# Editing a nanobody against a halobacterial output domain

An arginine on a β-strand marks this binding site, offering backbone hydrogen bonds and a long side chain to lean against, beside a hydrophobic patch. It belongs to the target, a halobacterial output domain-containing protein from Halococcoides cellulosivorans.

Target sequence: MAPSTAVVETVAYATDRDPTTLDPLYEAIDPDALDRLIRSSADRSAEAVVRFSYLDCTITVRADGTVVVDR

Starting nanobody: EVQLQASGGGLVQAGGSLRLSCAASGRTLSNYAFAWFRQAPGKEREFVTAINGSGGETSYTDSVKGRFTISRDNAKNTVYLEMNSLKPEDTAVYYCATEQLAKGAIIFLSGEYKYWGQGTQVTVSS

Folding the sequences together gives this model.
């Protein structure tokens, strides 16, 4: 699963919303750039790679592709 | 092309203060994340602090929280690191780095930054 897709699905789940009703991810971050960034950090550690805001959540994506959502 | 010039390092006594500057040229960087990394002799380069493109979000490694402050002046295309209460373990070459991803993003890994300054030496004597 691409990191950009995982972000949208994780935020939808965390906010109890349908993924199709969320504002597009590209308004917060370039999804293709995010996917390239995580793929290039493929060291599989739990180190945070990037943090950004999306839908009033703080999103952290780790080098292993894990998405953490803080409301 | 983006070029970064880090400056402001030097020798200070423990408990002292320094202000580092990272001046960027080549283009306006309001959508770029900036970070400071440091590398002590014989150690791996480590993340110190970062600021997002708007300047509204910052992050600090635990060992510098409360002592270091990152800021940016987008009109001058410059990022600053104010270092207070310096300790001998802060001795390192400090590097500034930048990368474009999104206005609000902070990037933590050194390998993800495309543009780097040459570094400025900070030495803290006991």
């Amino acid at each position: 699963m691409a990191p950009s897709t995982a972000v949208v699905e994780t935020v939808a789940y965390a906010t109890d919303r349908d993924p199709t009703t969320l504002d597009p991810l590209y308004e917060a971050i370039d999804p293709d750039a995010l996917d390239r960034l995580i793929r290039s950090s493929a060291d599989r550690s739990a180190e945070a790679v990037v943090r950004f805001s999306y839908l009033d959540c703080t999103i952290t994506v780790r080098a292993d592709g894990t998405v953490v959502v803080d409301r | 092309e983006v070029q970064l010039q880090a400056s402001g390092g030097g020798l200070v006594q423990a408990g002292g203060s320094l202000r580092l500057s990272c001046a960027a040229s080549g283009r306006t960087l309001s959508n770029y994340a900036f970070a400071w990394f440091r590398q002590a002799p014989g150690k791996e380069r480590e993340f110190v602090t970062a600021i997002n493109g708007s300047g509204g979000e910052t992050s600090y490694t635990d060992s510098v929280k409360g002592r270091f402050t990152i800021s940016r002046d987008n009109a001058k295309n410059t990022v600053y690191l104010e270092m207070n209460s310096l300790k001998p373990e802060d001795t390192a070459v400090y590097y500034c780095a930048t990368e474009q991803l999104a206005k609000g993003a902070i990037i933590f890994l050194s390998g993800e930054y495309k543009y780097w300054g040459q570094g400025t030496q900070v030495t803290v004597s006991s």

All structures and outcomes here are computed, not measured. Numbering is sequential along each chain and follows no antibody scheme.

Initially, the binder's CDR3 loop lies along the target strand from Val49 to Arg51 and reaches across to Ile29, Ala33 and Leu37. In CDR2, the backbone of Thr58 hydrogen-bonds to target Arg51. Each variant makes one edit to the running best, which begins as the starting nanobody.

## E112D

Binder Glu112, in CDR3, rests against target Leu37 and hydrogen-bonds to Ser40. Once E112D shortens it, the nanobody is predicted to bind about as tightly as before, and the edit is not kept.

Aspartate retains the Leu37 contact but loses the hydrogen bond, suggesting that this bond contributes little.

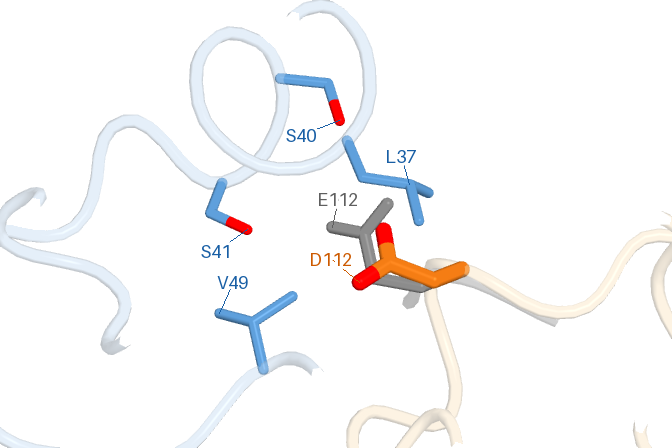
E112D beside target Leu37 and Ser40, with the old side chain gray, the new one orange and target residues blue. Here and below, any dashes link polar atoms that lie close in one sampled model; the text goes by what most predictions agree on, which may be fewer bonds.

## L109F

Binder Leu109, in CDR3, contacts target Glu47 and Val49. Taken on its own, L109F appears to disfavor predicted binding, so leucine stays.

The variant has no reliable placement on the target. Both residues are hydrophobic, so the ring's bulk or shape may be the difficulty.

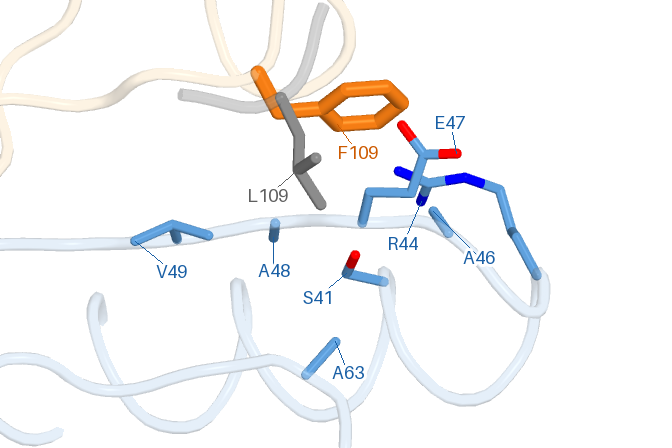
L109F near target Glu47, Ala48 and Val49.

## N52S

Binder Asn52, in CDR2, makes no consistent target contact. With N52S, affinity is expected to increase, and this variant becomes the running best.

Serine makes no consistent contact either, and binder Leu109 loses its contact with target Glu47. The contacts do not explain the gain.

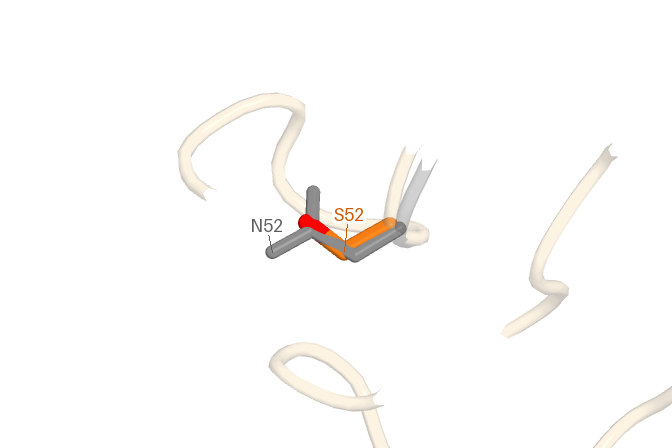
N52S, with no target residue close enough to be drawn.

## L109Q

L109Q puts a polar amide in place of the binder leucine that still lies against target Val49. Computed affinity falls sharply relative to the running best, and the edit is dropped.

The new pose is uncertain. Together with the phenylalanine result, this suggests that the position needs both a nonpolar surface and a modest size.

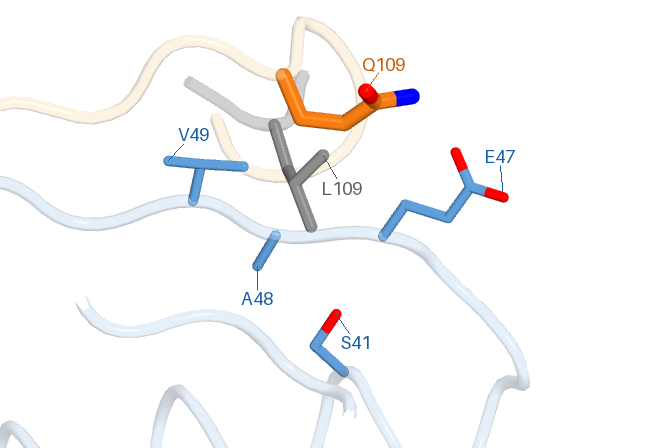
L109Q near target Glu47 and Val49.

## I106D

Binder Ile106, in CDR3, leans on target Arg51, and their backbones share a hydrogen bond. For binding to the target, I106D is predicted to be very harmful, so isoleucine remains.

No dependable pose emerges. An aspartate might seem a natural partner for arginine, but it removes nonpolar surface that probably supports the backbone pairing.

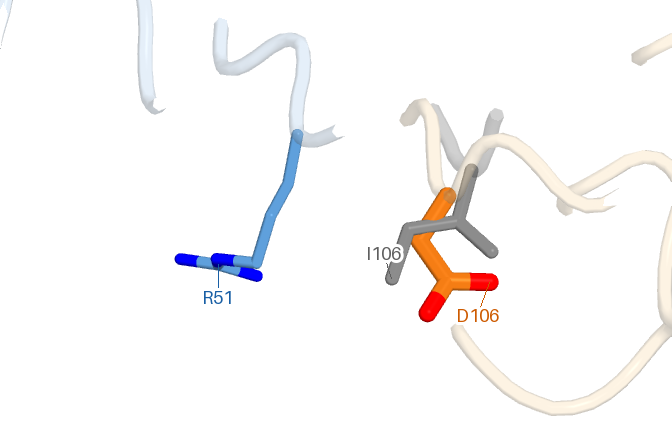
I106D beside target Arg51.

## A105Q

Binder Ala105, in CDR3, only grazes target Val50, Arg51 and Phe52. The A105Q variant is modelled as a far worse binder than the running best and is set aside.

Its contacts cannot be assigned with confidence. Glutamine may simply need more room than alanine's methyl group occupies.

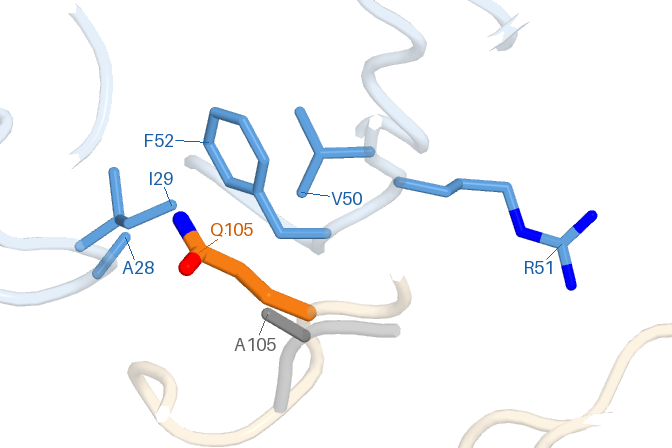
A105Q laid onto the earlier design's pose, near target Val50, Arg51 and Phe52.

## E57T

Binder Glu57, in CDR2, brushes target Arg51 and Ser53. Once E57T is introduced, the nanobody becomes a much weaker binder in the prediction, so glutamate is retained.

The variant's position on the target is unresolved. Losing a negative charge near Arg51 could matter, as could placing a branched side chain in the loop.

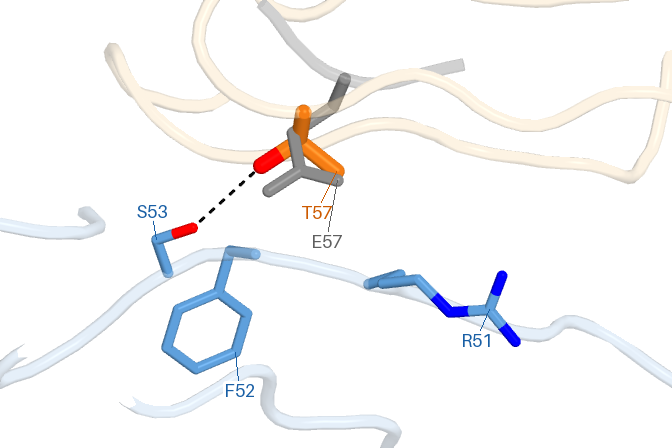
E57T near target Arg51, Phe52 and Ser53.

## F108K

Binder Phe108, in CDR3, spans target Ala48, Val49, Val50 and Arg51, and pairs its backbone with that of Val49. By itself, F108K appears to strongly disfavor modelled binding and is rejected.

No convincing complex results. A flexible, charged lysine probably cannot replace the ring's broad surface, and Arg51 may repel it.

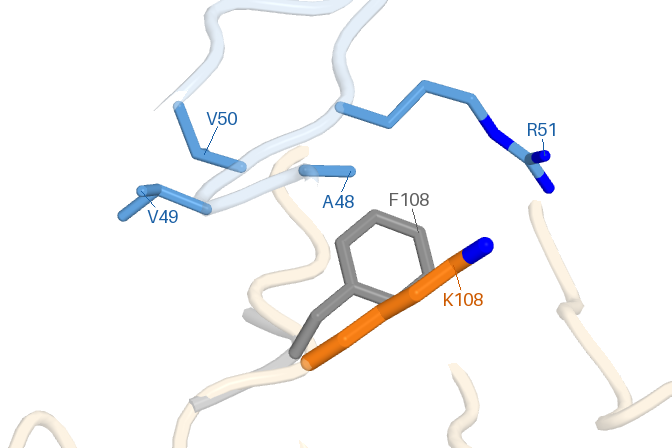
F108K laid onto the earlier design's pose, along target Ala48 to Arg51.

## G104L

Binder Gly104, in CDR3, has only glancing contact with target Arg51, Phe52 and Ser53. With G104L, affinity is expected to decrease steeply, so glycine stays.

The variant cannot be placed reliably. Glycine allows backbone angles that other residues resist, so leucine may distort the loop or crowd the target.

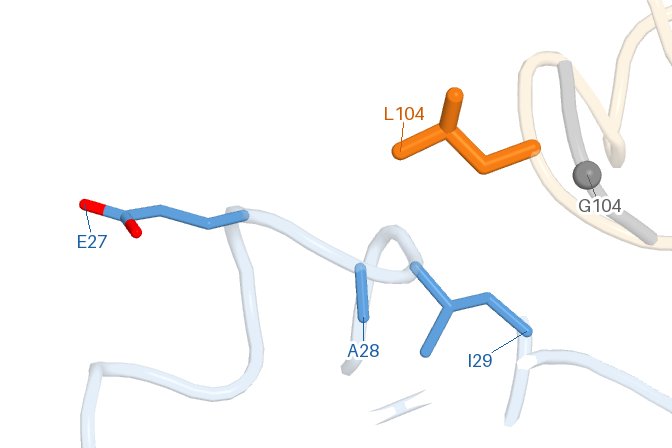
G104L near target Glu27, Ala28 and Ile29.

## I106Q

I106Q replaces the binder isoleucine that lies against target Arg51 and bonds to its backbone. Predicted affinity drops far below that of the running best, and the edit is discarded.

The pose is again doubtful. Since neutral glutamine also fares badly, aspartate's charge is unlikely to be the whole explanation: both edits remove a branched hydrophobic residue well suited to strands.

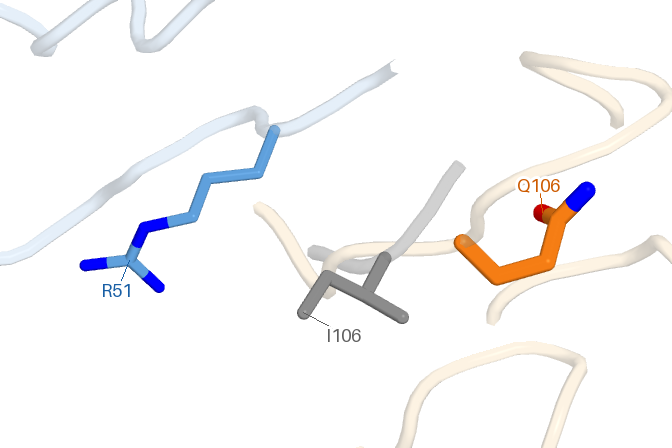
I106Q beside target Arg51.

## I107V

Binder Ile107, in CDR3, lightly contacts target Val49 and Val50, and I107V trims it by one carbon. For computed binding, the edit is highly damaging and is not carried forward.

No trustworthy pose is found. The extra carbon may fill space that supports the loop, though such light contacts hardly explain so large an effect.

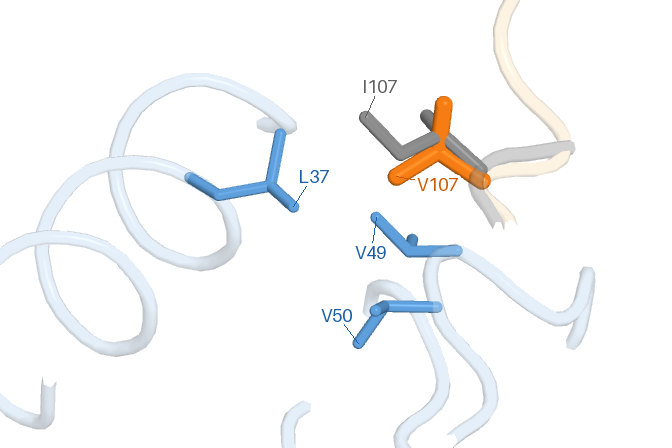
I107V near target Leu37, Val49 and Val50.

## E112A

Binder Glu112 still touches target Leu37 and hydrogen-bonds to Ser40. The E112A variant is predicted to be a better binder than the running best and replaces it, carrying N52S along.

Alanine keeps the Leu37 contact without the hydrogen bond. Binder Leu101 regains contact with target Val50, and binder Ile107 now meets Leu37. Because aspartate made little difference, the benefit plausibly comes from removing charge or bulk beside a hydrophobic patch.

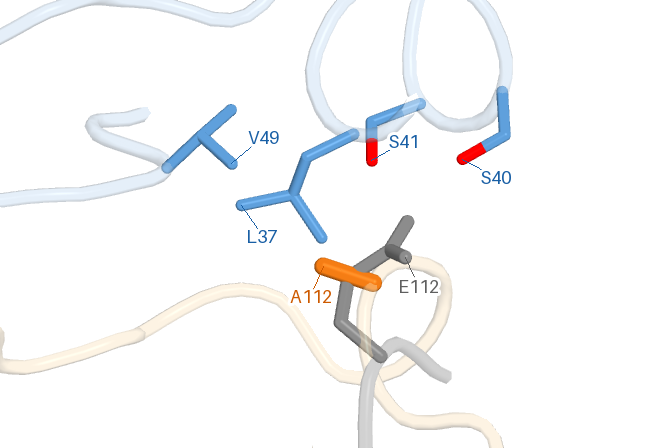
E112A beside target Leu37 and Ser40.

## G55T

Binder Gly55, in CDR2, has no lasting contact with the target. Once G55T is introduced, modelled binding becomes much weaker, and the running best stands.

Threonine gains no steady contact, while binder Thr58 loses its hydrogen bond to target Arg51 and binder Ile107 parts from target Leu37. This suggests a change in loop shape that spreads to the interface.

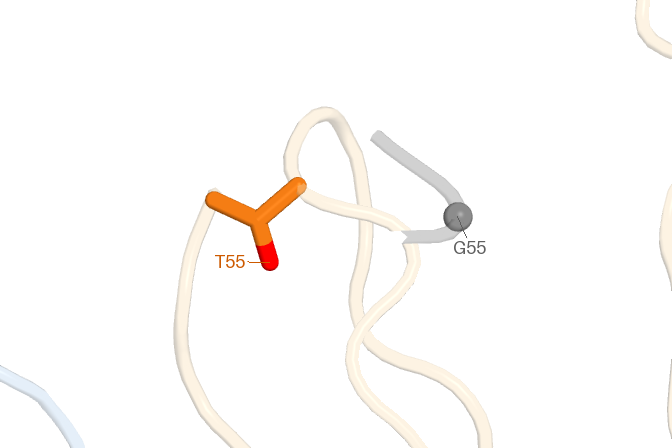
G55T, with the old binder laid onto the new pose and no target residue near enough to draw.

## L101Y

Binder Leu101, in CDR3, nestles among target Ile29, Ala33 and Val50. Taken alone, L101Y appears to weigh heavily against predicted binding, so leucine is kept.

Tyrosine merely skims Ala33. Its larger, hydroxyl-bearing ring probably fits poorly in the nonpolar space that leucine fills.

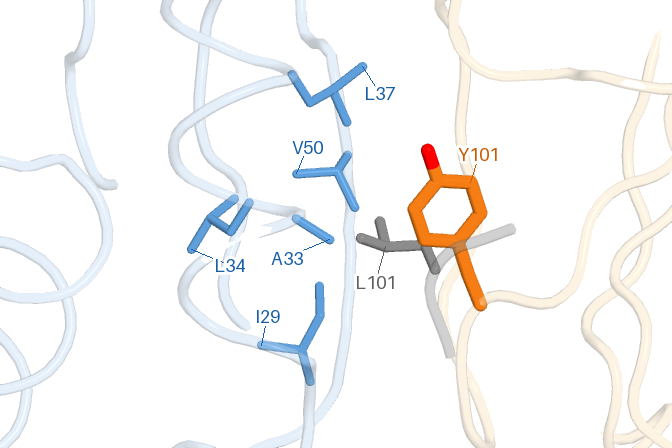
L101Y among target Ile29, Ala33, Leu37 and Val50.

## A102P

Binder Ala102, in CDR3, sits against target Ile29. With A102P, affinity is expected to fall greatly, and the edit is left behind.

The bound arrangement is uncertain. Proline restricts the backbone and removes its amide hydrogen, either of which could upset this loop.

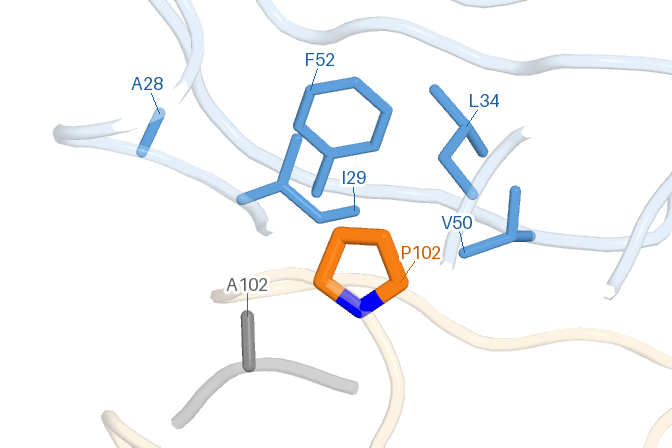
A102P laid onto the earlier design's pose, near target Ala28, Ile29 and Phe52.

## A102S

A102S adds a hydroxyl to the same binder alanine that contacts target Ile29. Predicted affinity increases relative to the running best, and the edit is kept.

Serine also rests on Ile29. Unlike proline, it probably preserves the loop's shape, but the contacts do not show why it improves on alanine.

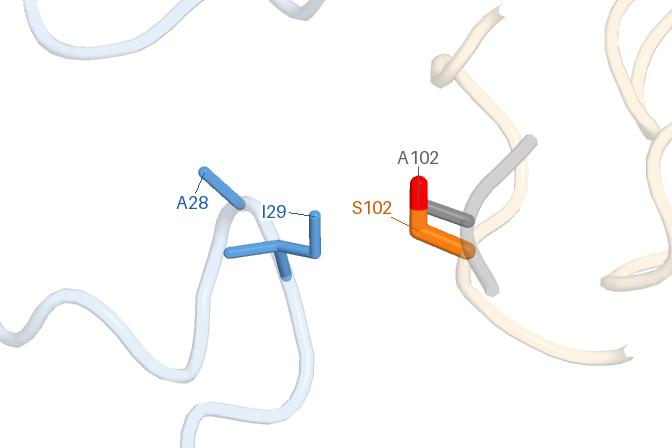
A102S beside target Ala28 and Ile29.

## N52S, E112A and A102S together

The overall best design carries these three edits. It is predicted to bind far better than the starting nanobody, with a confidently modelled interface.

Final sequence: EVQLQASGGGLVQAGGSLRLSCAASGRTLSNYAFAWFRQAPGKEREFVTAISGSGGETSYTDSVKGRFTISRDNAKNTVYLEMNSLKPEDTAVYYCATEQLSKGAIIFLSGAYKYWGQGTQVTVSS

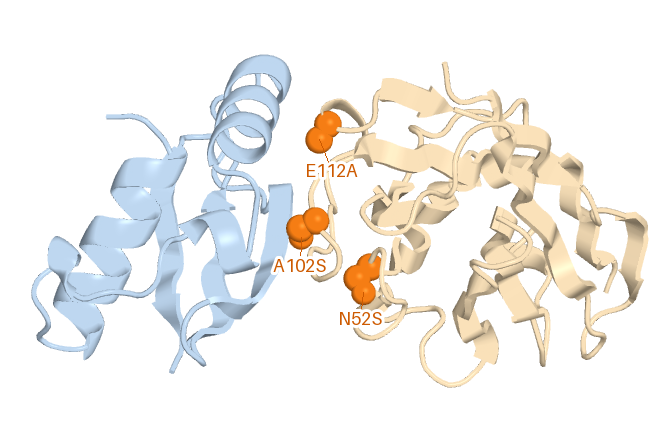
The whole final complex, with the target pale blue, the binder pale orange and the side chains from N52S, A102S and E112A as orange spheres.

## What this target wants

The predictions favor a CDR3 that pairs with the target's strand and covers the neighboring hydrophobic patch. Binder Ile106 and Phe108 make the backbone bonds to target Arg51 and Val49, respectively, and both fare better than the polar or charged replacements tried. Binder Leu101 covers target Ile29, Ala33, Leu37 and Val50, while binder Ile107 meets Leu37 and binder Leu109 meets Val49. These three positions favor closely fitting aliphatic side chains.

Elsewhere on the binder, the predictions favor small, uncharged residues: serine at 52 and 102, and alanine at 112. They also favor keeping Gly55, Glu57, Gly104 and Ala105, however little these touch the target. They argue against aromatic rings at 101 or 109, glutamine at 109, a shorter side chain at 107, proline at 102 and added bulk at 55, 104 or 105.